Scientist: Which surface of the target does this nanobody cover? The target is a bacterial carboxypeptidase regulatory-like domain-containing protein, possibly just one domain of it.

Target sequence: MNKLLFAVVFASFLASACSSGGPVNYPVAGEVILDGKPVGNKDDAVIRFETTDNKGNTSESFVVEGKYLVKLTEGNYKVSLTWSKKTGKILKTKIAGPGQESEEIIQMIPVKYGAQSTLKRDISAKNLRHDFDLKSK

Starting nanobody: QVQLVESGGGLVQAGGSLRLSCVVSGSIDDNVFMGWYRQAPGKQRELVAAITWTGSEKYVDSVKGRFTISKDNAKKTVYLQMNSLKPEDTADYFCNLLIFDGKPLLVWGQGTQVTVSS

Co-folded model of the target and the binder:
Amino acid sequence: MNKLLFAVVFASFLASACSSGGPVNYPVAGEVILDGKPVGNKDDAVIRFETTDNKGNTSESFVVEGKYLVKLTEGNYKVSLTWSKKTGKILKTKIAGPGQESEEIIQMIPVKYGAQSTLKRDISAKNLRHDFDLKSK
Amino acid sequence: QVQLVESGGGLVQAGGSLRLSCVVSGSIDDNVFMGWYRQAPGKQRELVAAITWTGSEKYVDSVKGRFTISKDNAKKTVYLQMNSLKPEDTADYFCNLLIFDGKPLLVWGQGTQVTVSS
């Protein structure tokens, strides 16, 4: 085997690596409502999509006035939410450094849709609108 | 203990640019989101921009196309690039950070003043 055969194989490998790229990303959008109220009103809310495979790819979007837009590949996703409501109450804490204010927050999303979420969605090119009508109870 | 230090504020003419930095010192969770808020005298603190752990951004309408939020996770730093500044952008600018100390809470920096002259 001479050096020309290695160069041809190497060039073919590089051409294949550069040719098509990965899976297509689709714009996935929807509304998020908790107990009839839009999520993310006046406070920070995030919707998180994590693939259900063992590799765990994550995509996130802010939820603003109950609306979100996130780019996802096709597949099955675990969905979780946070909504960190600022209470306006300033706390004296030891974790914050001198002169730093600490503000109390309340997580508005029930744990069954947040840290312990079991929400799942199947994303395909034909199914790009996903709404979440959440209940505290 | 966690400390947020804003820098990069100052006096600038309308149409000018400034880059604000917020450096976080201490132990933080990599899943934290951060934001920039501003407060003009006699007004409530209002959102300017925010960024999630994976880099998703949001902006208040009045700054879209002029301001850009970005982060450098290795430096524990969030930036606000402010272009095409207007007198109405005059305010104290604060960064914030969500942390966990048994419970979630929001830590605010002490702010950096931005003054835009006409």

Colleague: It covers a set of strands and neighbouring loops. Numbering sequentially along each chain, without an antibody scheme, the binder's CDR2 loop lies against target E60 and F62, its CDR3 against target K86, I95 and I105, and its N-terminus along the target's I95 to Q100 loop. All structures and binding effects here are computed, and none is measured.

Scientist: What does L to T at position 98, in the binder's CDR3, do?

Colleague: The modelled interaction is essentially unchanged, so the starting design stays. Leucine rests against target I105, which the shorter threonine only grazes. Elsewhere, hydrogen bonds form to target R48 and E60 while packing on target I95 is lost, and these shifts may offset each other.

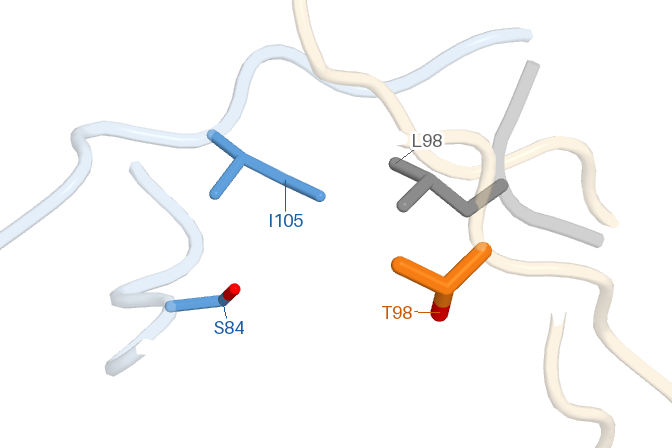
L to T at position 98 near target S84 and I105, with the old side chain gray, the new one orange and target residues blue. Throughout, dashed lines are the polar contacts of just the one model drawn; the discussion ignores those that don't recur across predictions.

Scientist: And E to L at position 57, in CDR2?

Colleague: That candidate underperforms the starting design in silico. Glutamate and leucine both merely brush target F62, so the contacts don't explain the drop.

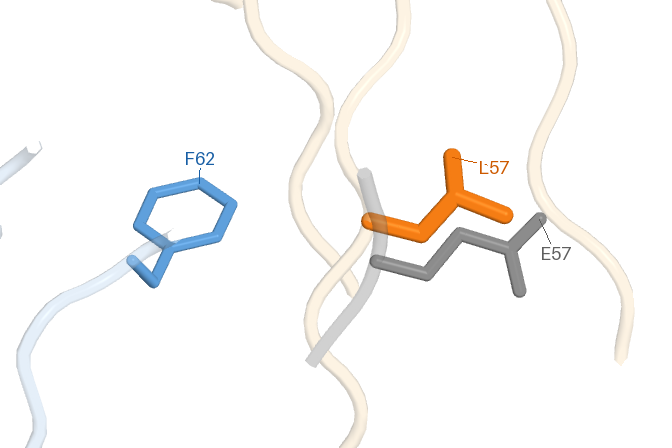
E to L at position 57, beside target F62.

Scientist: What about W to S at position 53, in the same loop?

Colleague: The modelled interaction gets stronger, making this the best design so far. The bulky tryptophan hardly engages target R48 and E60, whereas serine hydrogen-bonds to E60 through both backbone and side chain. The backbone of binder T54 also bonds to that glutamate, and binder V32 meets target V46. A small residue probably lets the loop settle closer to the strand.

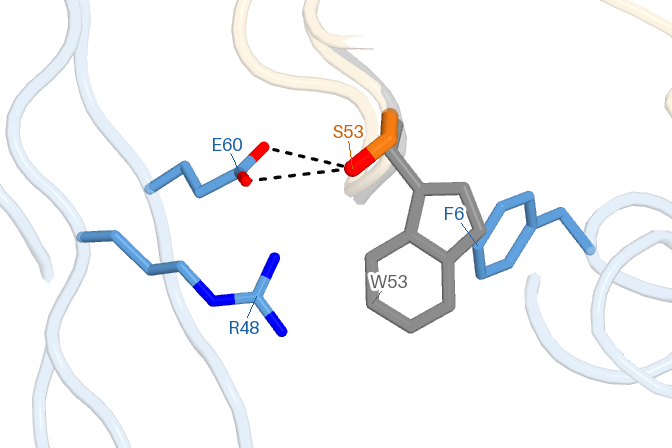
W to S at position 53, with target R48 and E60.

Scientist: With S53 carried forward, how does S to Y at position 56 in CDR2 fare?

Colleague: It underperforms in silico. Serine only skims target E60, S61 and F62, while tyrosine presses against target E60, S61 and V70 and bonds to the backbone of target K71. But binder S53 and T54 lose their backbone bonds to target E60, and binder T52 leaves target V46. The ring seems to gain its contacts by displacing its neighbours.

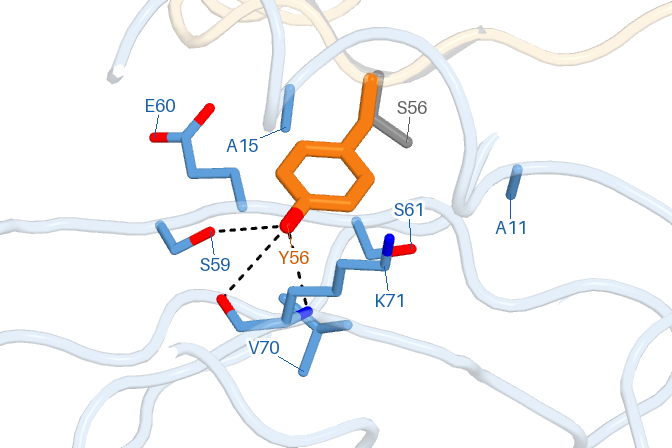
S to Y at position 56, with target E60, S61, V70 and K71.

Scientist: What happens with L to I at position 106, in CDR3?

Colleague: The modelled interaction gets weaker. Both isomers lie against target K86 and I105 and pair backbone to backbone with target E103, so the local contacts offer no explanation. Farther away, binder Y37 loses a hydrogen bond to target D44, and binder F33 replaces V32 against target V46.

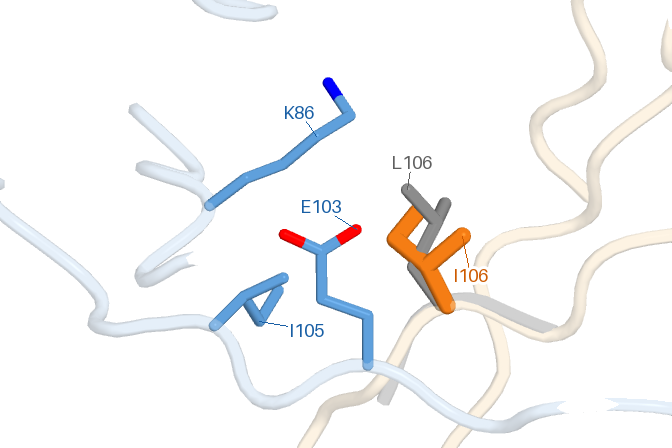
L to I at position 106, among target K86, E103 and I105.

Scientist: And in CDR1, N to R at position 31?

Colleague: This candidate outperforms the best design so far in silico and takes its place. Asparagine has no stable partner, but arginine forms a salt bridge with target E60 and lies against target R48. That brings like charges together, which the nearby glutamate may make tolerable. Binder F33 also shifts from target D44 to V46 and E60, and binder F100 meets target T82, although binder V2 and V32 lose some packing.

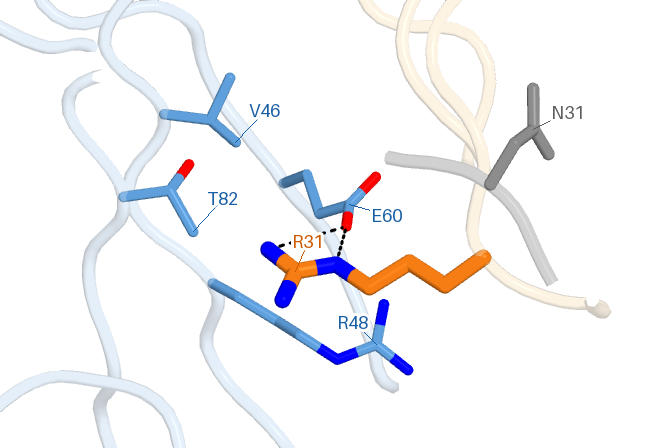
N to R at position 31, with target V46, R48, E60 and T82.

Scientist: From that design, what if R to Y at position 31 comes with L to S at position 106?

Colleague: The modelled interaction gets much weaker. Tyrosine finds no lasting contact, so the salt bridge to target E60 disappears. Serine keeps the backbone pairing with target E103 and still touches target I105, but no longer packs against target K86. Binder F100 also leaves target T82. Because the mutations come together, neither can be assigned the loss.

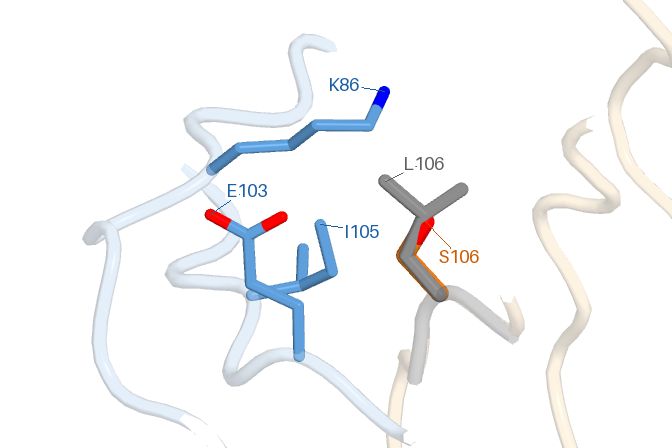
L to S at position 106, near target K86, E103 and I105.

Scientist: How about S to T at position 56?

Colleague: It underperforms by a wide margin in silico. Threonine gains a hydrogen bond to the backbone of target E60, yet binder R31 loses its salt bridge, and binder F100 and L105 come away from target T82 and T93. Even an added methyl group may be enough here to shift how the binder sits.

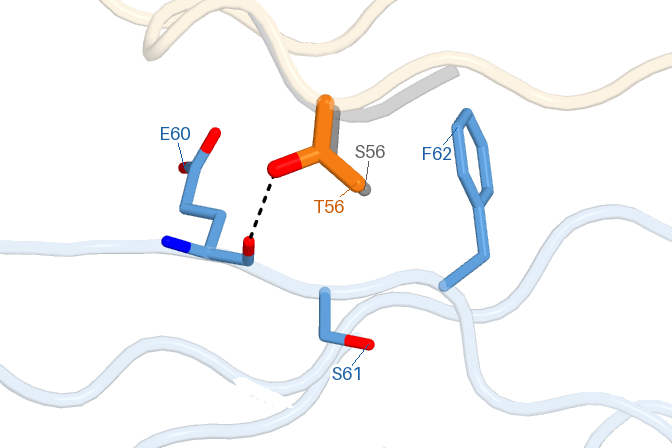
S to T at position 56, beside target E60, S61 and F62.

Scientist: What does T to F at position 54, also in CDR2, give?

Colleague: A weaker modelled interaction. Threonine sits against target S59 and E60, with hydrogen bonds to that glutamate's side chain and backbone. Phenylalanine contacts target T58 and E60 but loses those bonds, suggesting that a ring's packing cannot replace the polar fit.

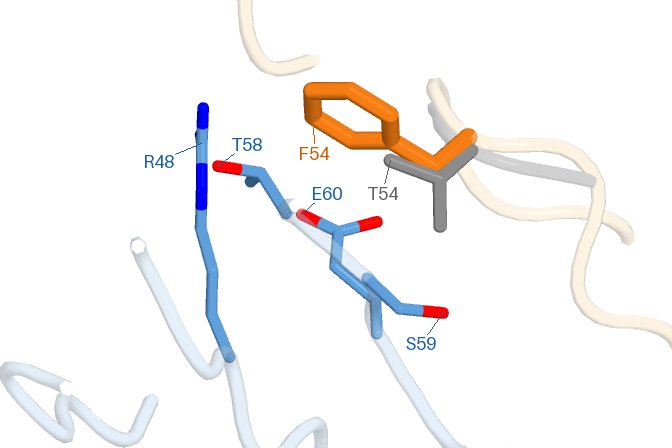
T to F at position 54, with target T58, S59 and E60.

Scientist: And S to K at position 53?

Colleague: Lysine underperforms serine in silico. It keeps the backbone bond to target E60 but makes no salt bridge of its own, and binder R31 loses its hold on target E60 and R48. A long, positive side chain may crowd or repel that arginine.

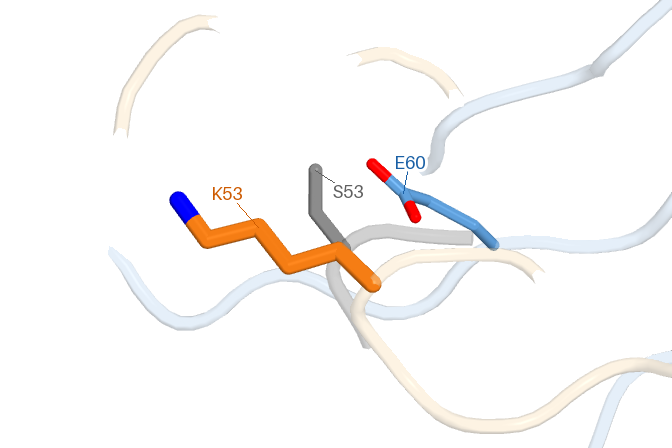
S to K at position 53, next to target E60.

Scientist: What comes of F to W at position 33, in CDR1?

Colleague: The modelled interaction weakens. Both rings cover target V46, but tryptophan trades target E60 for F62. The salt bridge from binder R31 goes, as does the packing of binder F100 and L105 on target T82 and I95. The larger ring probably disturbs the fit around it.

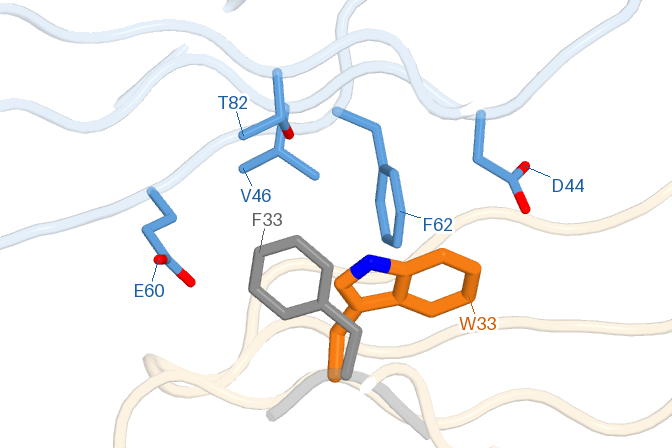
F to W at position 33, with target V46, E60, F62 and T82.

Scientist: Suppose S to F at position 56 is paired with I to G at position 99, in CDR3?

Colleague: That candidate underperforms heavily in silico. Both original residues make only glancing contact, serine with target E60 to F62 and isoleucine with target I95. The mutated binder cannot be placed reliably, so there are no new contacts to interpret. Bulk at 56 or extra flexibility at 99 could contribute, but their effects can't be separated.

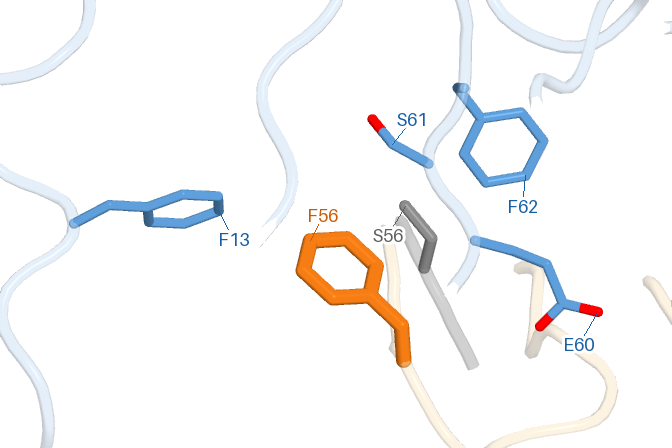
S to F at position 56, with target E60, S61 and F62.

Scientist: What about T to E at position 52, in CDR2?

Colleague: The modelled interaction becomes far weaker. Threonine nestles among target V46, E60 and F62 and hydrogen-bonds to E60. With glutamate, the binder's placement is uncertain. A plausible cause is that a longer, negative side chain fits poorly beside both a target acid and hydrophobic groups.

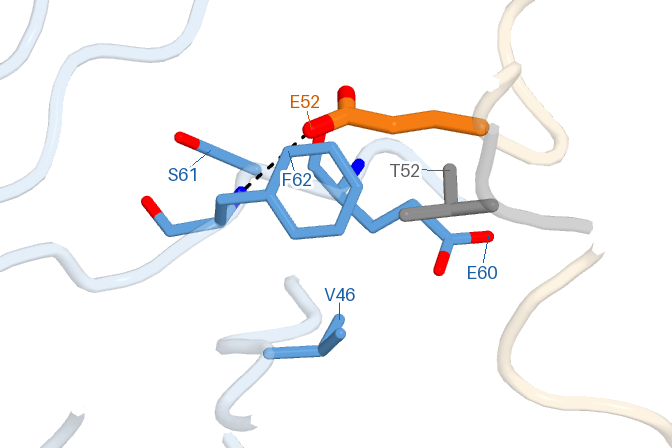
T to E at position 52, among target V46, E60 and F62.

Scientist: And S to D at position 53?

Colleague: In silico, it greatly underperforms the best design so far. Aspartate loses serine's backbone bond to target E60 and scarcely reaches that residue, while binder R31 disengages from target E60 and R48. Repulsion between the acids is a likely contributor.

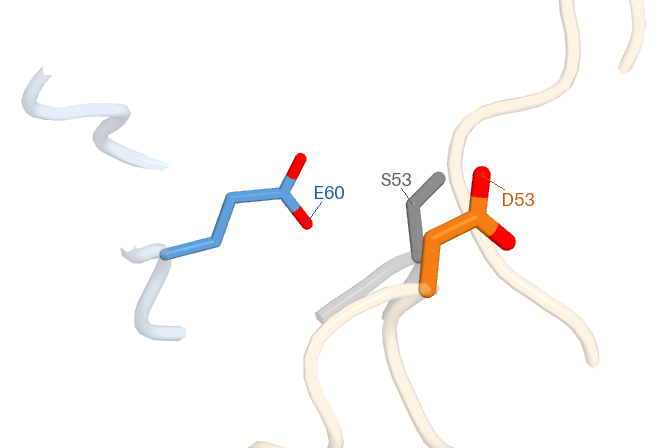
S to D at position 53, beside target E60.

Scientist: How does S to Y at position 53 compare?

Colleague: The modelled interaction is much weaker than with serine. The backbone bond to target E60 survives, and some packing appears on target T58 and I95. However, binder R31 loses its salt bridge and its packing on target R48, and binder F100 leaves target T82. As with tryptophan and lysine, size appears to be the difficulty.

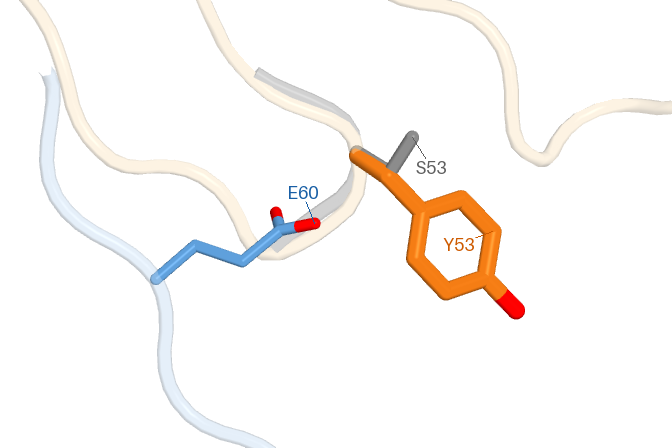
S to Y at position 53, beside target E60.

Scientist: What about E to T at position 57 together with K to I at position 58, both in CDR2?

Colleague: The pair outperforms in silico, giving a new best design so far. Position 57 still only brushes target F62. At 58, lysine's salt bridge to target D44 is lost, but isoleucine stays against target F62 and adds packing on target K42 and D43. Binder framework residue L47 joins it on both, and binder Y37 hydrogen-bonds to target D43. A closer fit against this loop may outweigh the salt bridge, though neither mutation can be credited alone.

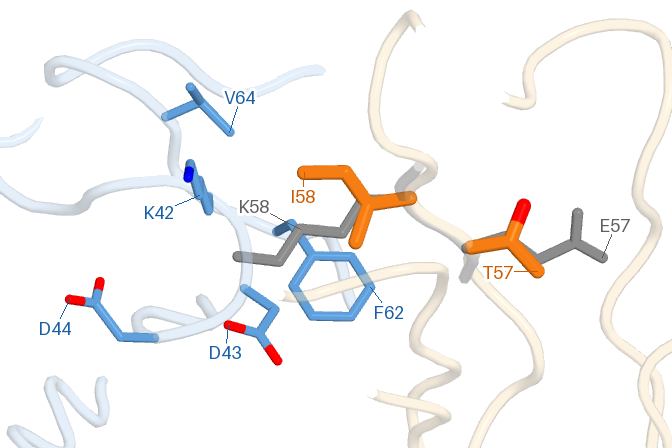
K to I at position 58 and E to T at position 57, with target K42, D43, D44 and F62.

Scientist: With T57 and I58 in place, what does S to D at position 53 do?

Colleague: The modelled interaction gets weaker, though by less than before. This time aspartate retains the backbone bond to target E60, but its negative charge sits close to the glutamate's. That again suggests repulsion, and new packing of binder Q1 on target I95 doesn't make up the difference.

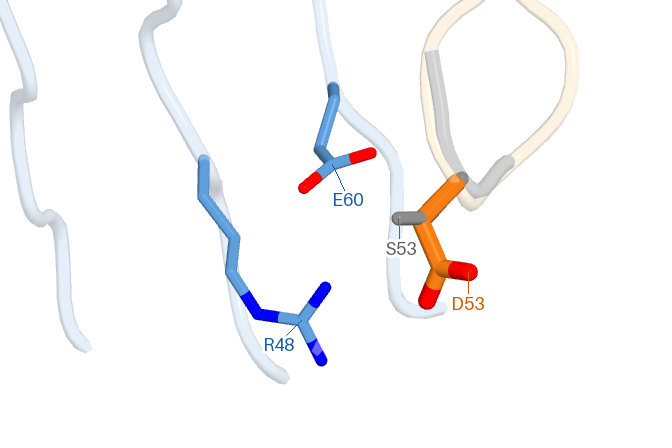
S to D at position 53, with target R48 and E60.

Scientist: And S to A at position 56?

Colleague: It comes out about level in silico, so serine stays. In this design serine hydrogen-bonds to the backbone of target E60, whereas alanine just skims target E60, S61 and F62. Since losing the hydroxyl costs little and larger residues fare worse, small size seems to matter more than that bond.

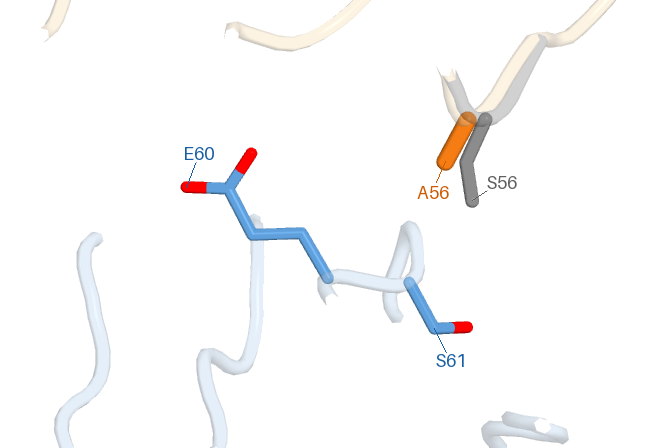
S to A at position 56, near target E60 and S61.

Scientist: Which design is best overall?

Colleague: The one combining N to R at position 31, W to S at position 53, E to T at position 57 and K to I at position 58. It far outperforms the starting design in silico, and its interface is predicted with confidence.

Final sequence: QVQLVESGGGLVQAGGSLRLSCVVSGSIDDRVFMGWYRQAPGKQRELVAAITSTGSTIYVDSVKGRFTISKDNAKKTVYLQMNSLKPEDTADYFCNLLIFDGKPLLVWGQGTQVTVSS

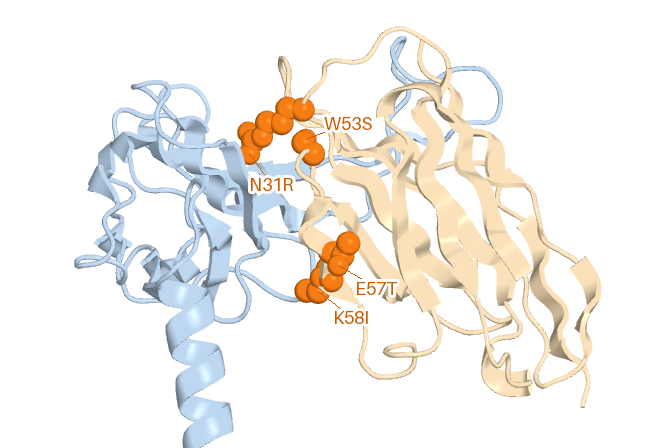
The whole final complex, with the target pale blue, the binder pale orange and side chains that differ from the start as orange spheres.

Scientist: So what does this target want from a binder?

Colleague: The predictions favor surrounding target E60 with an arginine at binder position 31 and compact hydrogen-bonding residues in CDR2: threonine at 52 and 54, and serine at 53. Position 56 does best small, as serine or alanine.

Around that polar centre, they favor hydrophobic packing: phenylalanine at 33 on target V46, leucine at 106 on target K86 and I105, and isoleucine at 58, accompanied by threonine at 57, on target K42, D43 and F62. Binder V2, L106 and W108 add backbone pairing along the target's I95 to E103 stretch.

They disfavor acids at 52 or 53, bulky residues at 53, 54 or 56, and even the conservative changes to threonine at 56, tryptophan at 33 or isoleucine at 106. A new local contact is expected to help little if it disrupts the network around target E60.